# A nanobody against the molecular chaperone Tir

The target is the molecular chaperone Tir from Verrucomicrobiota, possibly a single domain of it. The site spans several strands, their neighbouring loops and a helical stretch near the C-terminus.

Target sequence: METLKQYLATLKNTLGLDKLELNDDNQTYLLFDDIILVQITYKDDDSVELLAKLGVVDADNEALYQRIMEANLFWNGTEGAILSMDPVSQSIELVRRELMPDIPDYKFFEKRIESFVNVAEHWIKTIAEESGSEANAAVGMQI

Starting nanobody: EVQLVESGGGLVQAGGSLRLSCVASGIGKELVAQAWYRQPPGNERDWVATILEGQTRYADSVKGRFTVSRDNAKNTLYLQMNSLEPEDTATYYCWDYDNMIWGQGTLVTVSS

This is the structural model for those sequences.
């Protein structure tokens, strides 16, 4: 936890933010380009979890779900993260979980955040273009 | 099921003021981030303002004239719009980053 707090303090300064601190649920949030909300969670096993919601995809859009499944194969489309679907909302989510010892310094942590955001951005655009959803299309037009 | 309902739109003269509201319902947890967008007639939806845990950001075209705020007790997002110009004419949409959902919009018309 203390290592993650130090990384977040450095990231706060690097991004010019007023605040970036874990709350009572061990979570904090970053908003990139006023579009991509990234949730950062510290877990009990000394891991850090990154989560971004990418858009809602209807269950009958078989082609888009196939592309999502293909992207997970050997992380070819996710750069080490995983694309999943929340079965209640049908929201596609990008998730990455990593043990804190596997993040040896701040530069490594910063690259993880950058990689995650870039992948999230790509998939938000892809979902906006291919889902047929007005809500997703409106978000996609902003990036 | 989360729902967002905007209200407060209408016809106003240039130089006037208007306050928009976005009421959120069906919320299981406190919302973290919300925004206002606007769609001028015949154009794409443009970002206006964002609030993230009390921190606010604004599009350059509205800085100093618009203020976004949130009343957590009422689960209501506000947009105070001052010194309105005809170019501010648009349908204004509430966006919730937490649930990835839009409201249905409220029309603002600014007459010259």
């Amino acid at each position: 936890m203390e290592t993650l707090k130090q990384y977040l303090a450095t990231l706060k300064n690097t991004l010019g933010l007023d605040k970036l601190e874990l709350n009572d649920d061990n979570q904090t949030y970053l908003l990139f380009d006023d579009i991509i909300l990234v949730q950062i969670t510290y877990k009990d096993d000394d891991s850090v979890e990154l989560l971004a919601k990418l858009g809602v995809v209807d269950a009958d859009n078989e082609a888009l779900y196939q592309r999502i499944m293909e992207a997970n194969l050997f992380w070819n489309g996710t750069e080490g993260a995983i694309l999943s679907m929340d079965p209640v909302s049908q929201s596609i989510e990008l998730v990455r979980r990593e043990l804190m010892p596997d993040i040896p310094d701040y530069k490594f942590f910063e690259k993880r955040i950058e990689s995650f955001v870039n992948v999230a951005e790509h998939w938000i655009k892809t979902i906006a273009e291919e889902s047929g959803s007005e809500a997703n299309a409106a978000v996609g037009m902003q990036i | 099921e989360v729902q967002l309902v905007e209200s407060g739109g209408g016809l106003v003269q240039a130089g006037g003021s208007l306050r928009l509201s976005c009421v959120a319902s069906g919320i299981g947890k406190e919302l973290v981030a919300q925004a206002w967008y606007r769609q001028p007639p015949g154009n794409e939806r443009d970002w206006v303002a964002t609030i993230l845990e009390g921190q606010t950001r604004y599009a350059d075209s509205v800085k100093g004239r618009f203020t976004v705020s949130r009343d957590n007790a009422k689960n209501t997002l506000y947009l105070q719009m001052n010194s309105l110009e005809p170019e501010d004419t648009a349908t204004y949409y509430c966006w919730d980053y937490d649930n990835m959902i839009w409201g249905q919009g409220t029309l603002v018309t600014v007459s010259s």

All structures and outcomes here come from a structural model and remain unverified predictions. Numbering is sequential along each chain, not an antibody scheme. Replacements are always in the binder, and each mutant is made from, and compared with, the best design so far.

## The binding loops against the target's strands

What happens with Gln55 to His, Arg57 to Lys and Asp98 to Trp?

Prediction: The mutant is harmful. Trp98 trades a backbone hydrogen bond to the target's Lys53 for broad packing, and Lys57 keeps the salt bridge to target Asp34. However, the framework loses contacts with the target's Ala138, Met141 and Gln142, which may outweigh the gain.

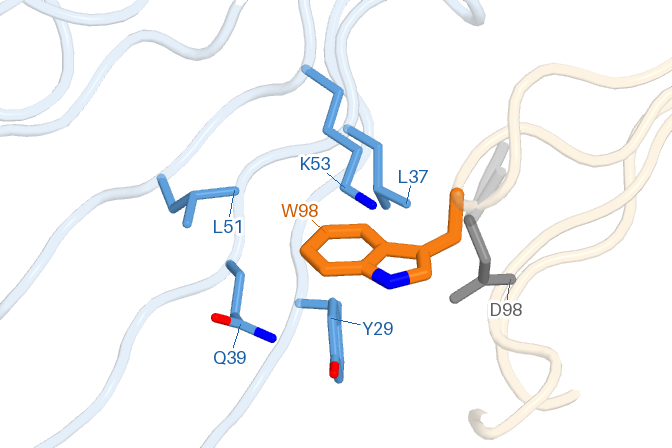
Asp98 to Trp near Tyr29, Leu37 and Lys53, with the old side chain gray, the new one orange and target residues blue. Each close-up shows one of several predicted models, with close polar atoms joined by dashes; the text goes by what most predictions agree on, which may be fewer bonds.

What about Leu52 to Phe, Glu53 to Tyr and Met100 to Trp?

Prediction: This set is helpful and is carried forward. Leu52 only grazed the target, whereas Phe52 rests against its Tyr29, Leu30, Leu31 and Leu37, and Tyr53 also meets Tyr29. Trp100 keeps methionine's contacts with target Lys53 and Leu54, adds Gly55, Ile124 and Val139, and hydrogen-bonds to Asn136. Together, the rings probably bury more hydrophobic surface.

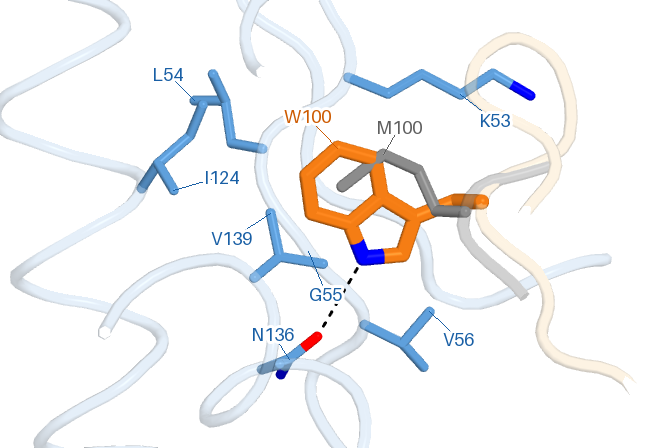
Met100 to Trp beside the target's Lys53, Leu54, Asn136 and Val139.

How do Lys29 to Val, Ala33 to Trp and Arg57 to His fare?

Prediction: They are very harmful, leaving no reliable bound structure. Ala33 lay near the target's Leu37, where tryptophan may not fit, but Arg57's salt bridge is also removed, so the cause is uncertain.

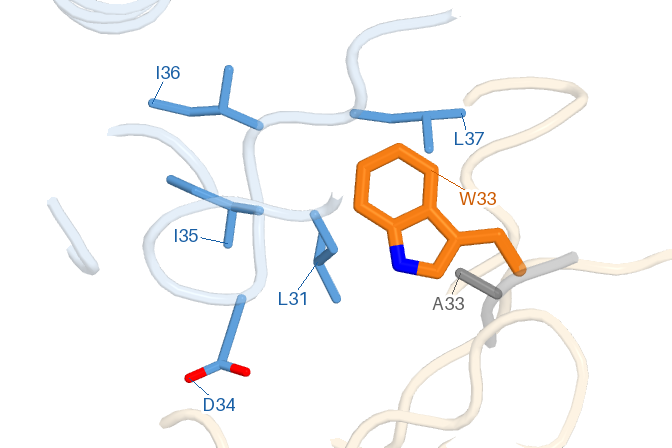
Ala33 to Trp near the target's Leu31, Ile35 and Leu37.

## CDR2 and its neighbours around target Tyr29 and Asp34

What follows from Phe52 to Leu, Tyr53 to Phe and Arg57 to Met?

Prediction: The combination is harmful. Phe53 still meets the target's Tyr29, but Leu52 hardly reaches the patch that phenylalanine covered. Met57 gives up the salt bridge and lies against target Leu31. Either loss could matter.

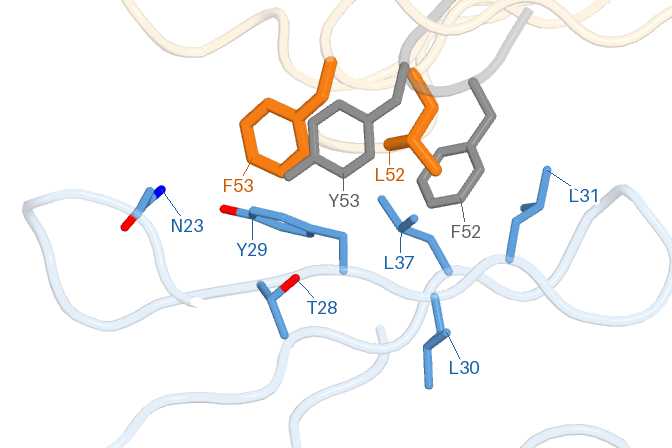
Phe52 to Leu and Tyr53 to Phe near the target's Tyr29, Leu30 and Leu31.

And Thr50 to Arg, Phe52 to Tyr and Tyr53 to Thr?

Prediction: These are harmless, though not kept. Arg50 gains a salt bridge to the target's Asp34, while Thr53 loses contact. Tyr52 preserves most of the ring's packing and hydrogen-bonds to the backbone of target Tyr29. Gains and losses may cancel.

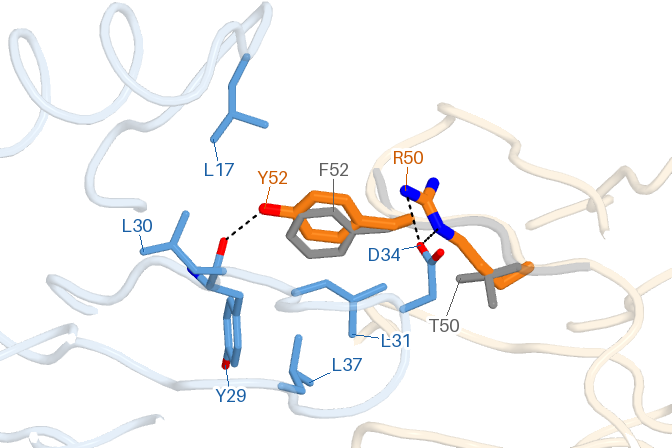
Phe52 to Tyr and Thr50 to Arg near the target's Tyr29, Leu31 and Asp34.

What do Phe52 to Leu, Asn99 to Ile and Trp100 to Ser do?

Prediction: The result is very harmful, and the model cannot place the binder with confidence. Asn99 made little contact, so removing two extensively packed rings is the likelier cause.

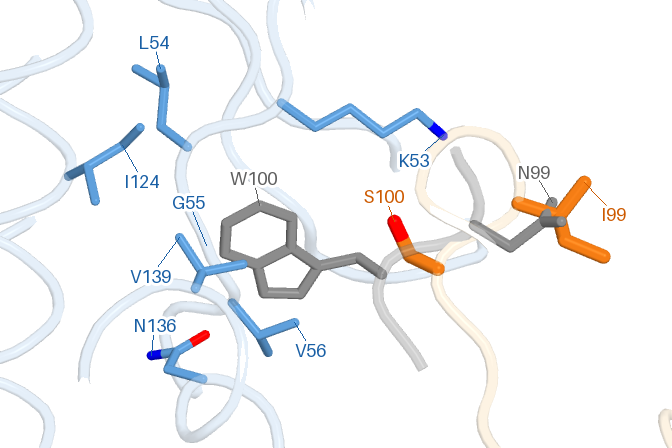
Trp100 to Ser and Asn99 to Ile near the target's Lys53, Leu54 and Val139.

What if the replacements are Thr50 to Lys and Phe52 to Ile?

Prediction: This pair is very harmful, with no dependable binding arrangement. A positive charge at 50 was tolerated earlier, so suspicion falls on branched isoleucine replacing the flat ring on the target's leucines.

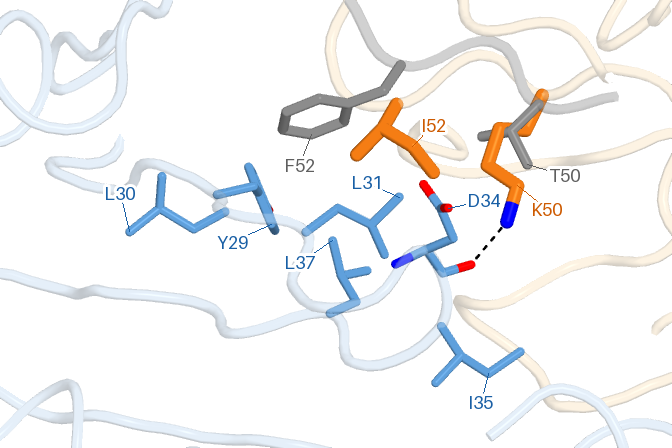
Phe52 to Ile and Thr50 to Lys near the target's Leu31, Asp34 and Leu37.

## CDR3 between the strands and the helix

How does the binder respond to Arg57 to Gln, Tyr97 to Met and Asn99 to Arg?

Prediction: The mutant is harmless but is not adopted. Gln57 touches the target's Asp34 without a salt bridge, and Arg99 stays peripheral. Met97 keeps only target Ile35 among tyrosine's partners, while binder Thr50 takes over the hydrogen bond to Asp34's backbone. Neither the salt bridge nor this ring appears essential.

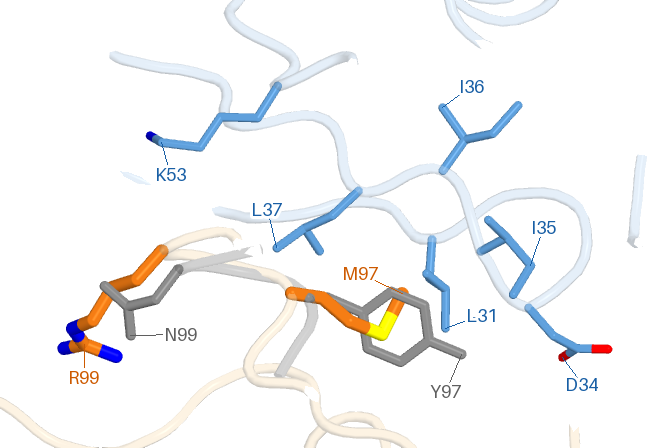
Tyr97 to Met and Asn99 to Arg near the target's Asp34, Ile35 and Lys53.

What comes of Val32 to Ile and Asp98 to Gln?

Prediction: The pair is helpful and becomes the best design so far. Ile32 lies against the target's Tyr29, as valine did. Gln98 exchanges the backbone hydrogen bond to target Lys53 for packing on Leu37, where a neutral side chain may suit better. Binder Ala33 also regains target Leu37, and Gln55 hydrogen-bonds to target Asp18.

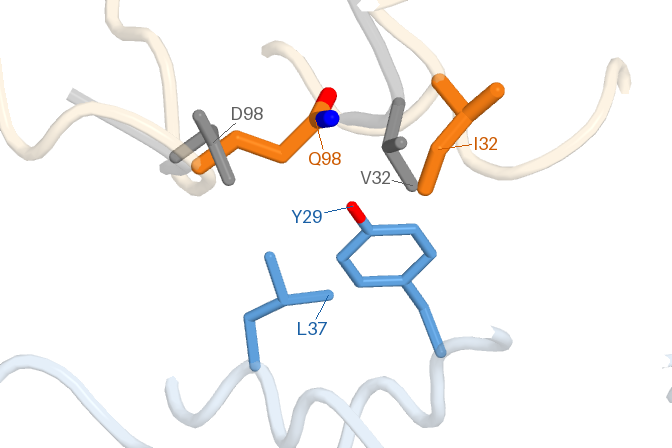
Asp98 to Gln and Val32 to Ile beside the target's Tyr29 and Leu37.

What is the effect of Asn99 to Arg and Trp100 to Leu?

Prediction: It is harmful. Leu100 retains the target's Lys53 and Gly55 but loses Leu54 and Val139, and Arg99 finds no lasting partner. Since Arg99 appeared in a harmless mutant, the smaller side chain at 100 is probably responsible.

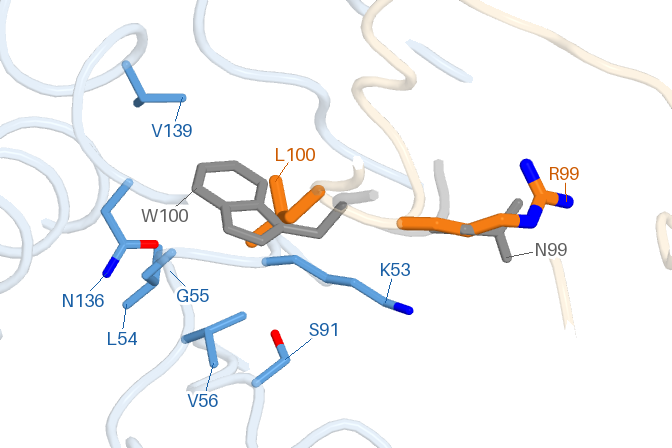
Trp100 to Leu and Asn99 to Arg near the target's Lys53, Leu54 and Val139.

How about Phe52 to Ser, Trp95 to Arg and Tyr97 to Asn?

Prediction: Together they are very harmful. Ser52 touches only the target's Leu31, and Asn97 keeps the hydrogen bond to Asp34's backbone but none of the packing. Arg95 puts a charge against target Val139. Polar groups probably serve this hydrophobic surface poorly.

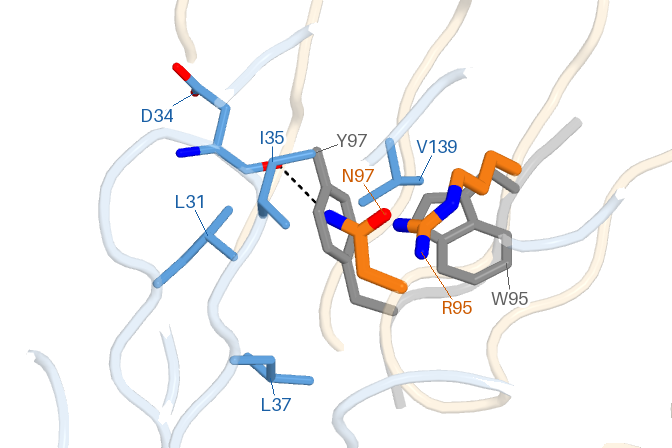
Tyr97 to Asn and Trp95 to Arg near the target's Ile35, Leu37 and Val139.

## Around target Asp34 and Ile35

What happens with Gly54 to Glu, Arg57 to Asn and Tyr97 to Leu?

Prediction: The set is helpful, and all three are kept. Asn57 replaces the salt bridge to the target's Asp34 with a hydrogen bond. Leu97 touches less than tyrosine but holds the similarly aliphatic Ile35 and Leu37 of the target. Position 54 still makes no stable contact, and the framework shifts along the helix. These contacts do not clearly explain the gain.

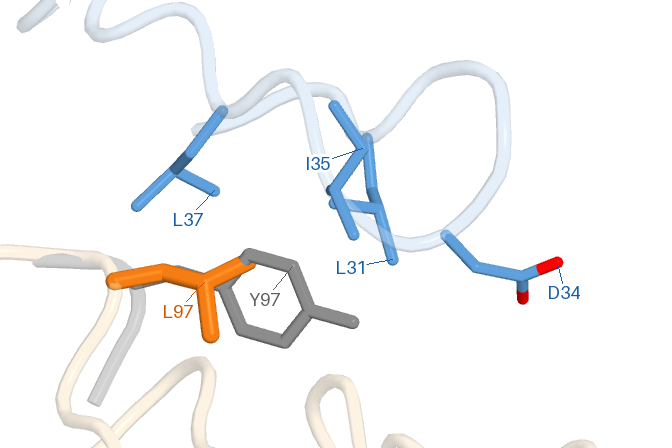
Tyr97 to Leu near the target's Leu31, Ile35 and Leu37.

What do Thr50 to Glu and Asn57 to Glu bring?

Prediction: They are harmful. Both original residues hydrogen-bonded to the target's Asp34. Now Glu50 places a negative charge beside it and Glu57 scarcely reaches it, which suggests repulsion.

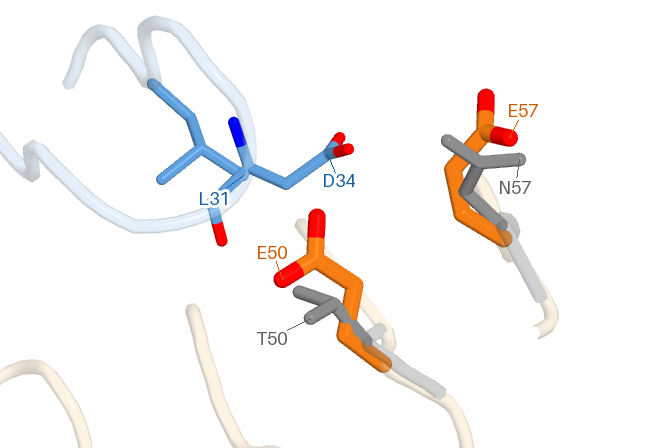
Thr50 to Glu and Asn57 to Glu near the target's Leu31 and Asp34.

And Asn57 to Leu with Leu97 to Gln?

Prediction: This mutant is very harmful. Leu57 cannot hydrogen-bond to the target's Asp34, and binder Trp47 and Thr50 lose that residue too. Gln97 bonds to the backbone of target Ile35 instead of packing against it. Each position seems to have the less suitable polarity.

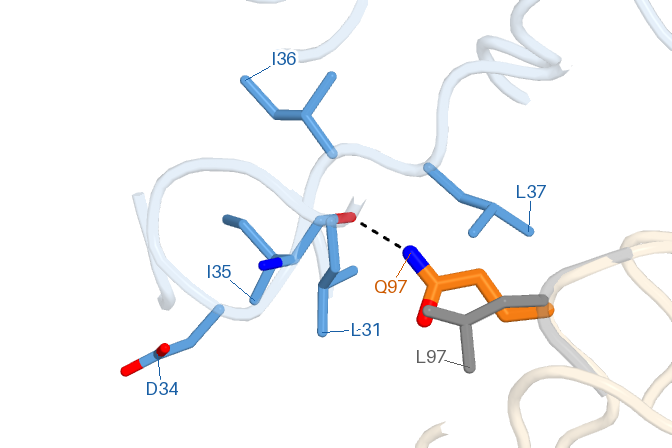
Leu97 to Gln near the target's Asp34, Ile35 and Leu37.

## The target's Tyr29 and surrounding leucines

How do Phe52 to Trp and Trp95 to Ile fare?

Prediction: The pair is harmful. Trp52 reaches the target's Leu17 and hydrogen-bonds to Tyr29's backbone, but leaves Leu37. Ile95 loses tryptophan's contacts with target Ile35 and Val139, probably because it is too short.

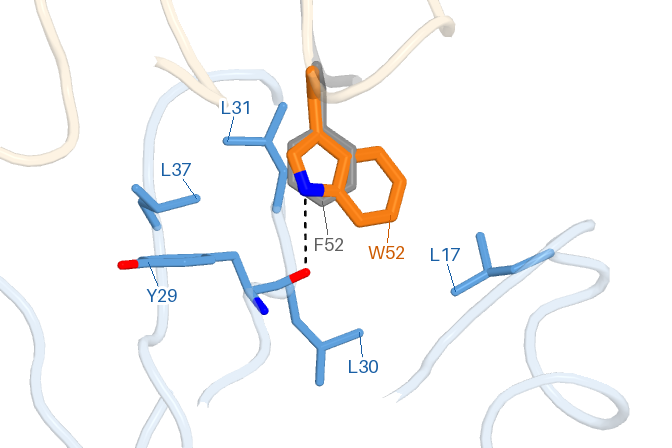
Phe52 to Trp near the target's Leu17, Tyr29 and Leu37.

What about Phe52 to Trp with Tyr53 to Gln?

Prediction: This is harmful too. Trp52 again swaps the target's Leu37 for Leu17. Tyr53 had come to rest on target Lys19, and Gln53 bonds to that backbone instead. Both mutants with Trp52 lose ground, hinting that the larger ring fits less well.

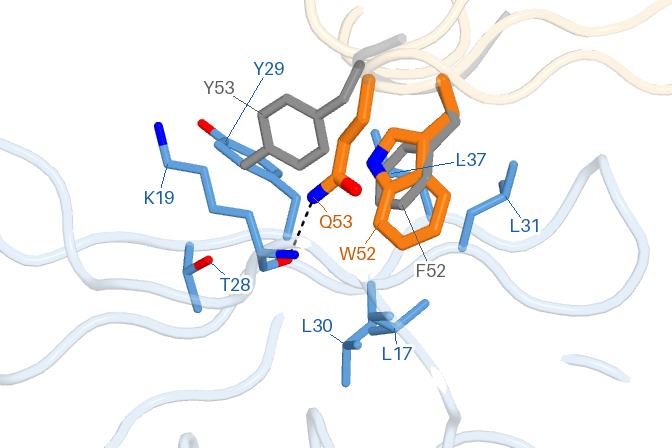
Phe52 to Trp and Tyr53 to Gln near the target's Leu17, Lys19 and Tyr29.

What follows from Ile32 to Pro, Phe52 to Val and Tyr53 to Ile?

Prediction: The outcome is very harmful. Pro32 still touches the target's Tyr29, but Val52 keeps only Leu31 and Ile53 loses contact. Hydrophobicity without sufficient reach seems inadequate here.

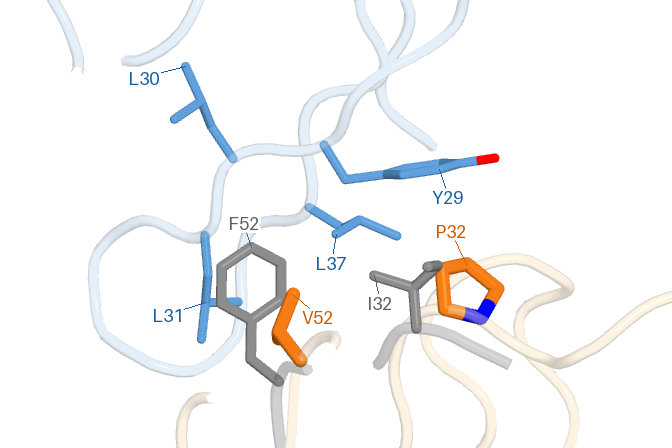
Phe52 to Val and Ile32 to Pro near the target's Tyr29, Leu31 and Leu37.

## The whole interface

The best design overall carries Ile32, Phe52, Tyr53, Glu54, Asn57, Leu97, Gln98 and Trp100. It is predicted to be far better than the start, with a confidently modelled interface.

Final nanobody: EVQLVESGGGLVQAGGSLRLSCVASGIGKELIAQAWYRQPPGNERDWVATIFYEQTNYADSVKGRFTVSRDNAKNTLYLQMNSLEPEDTATYYCWDLQNWIWGQGTLVTVSS

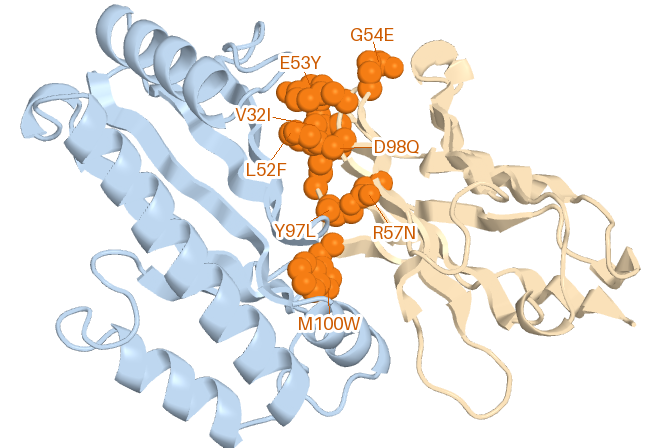
The final complex, with the target pale blue, the binder pale orange and side chains that differ from the start as orange spheres.

What does this target want from a binder?

No replacement was tested alone, but the predictions favor three aromatic anchors. Phe52 covers the target's Tyr29, Leu30, Leu31 and Leu37, with tyrosine apparently tolerated in its place. Trp100 spans target Lys53 to Gly55 and Val139, and Trp95 bridges target Ile35 and Val139.

Around these, they favor a hydrophobic residue such as leucine at 97, glutamine at 98, isoleucine at 32 and a small side chain at 33. Thr50 and Asn57 supply hydrogen bonds to the target's Asp34, with no salt bridge needed. The binder's Tyr37, Glu44, Arg45, Trp47 and Trp102 hold the target's helical stretch.

The predictions argue against shrinking the anchors, enlarging 52 to tryptophan, making 97 small or amide-bearing, and placing hydrophobic residues at 57 or negative charges beside the target's Asp34.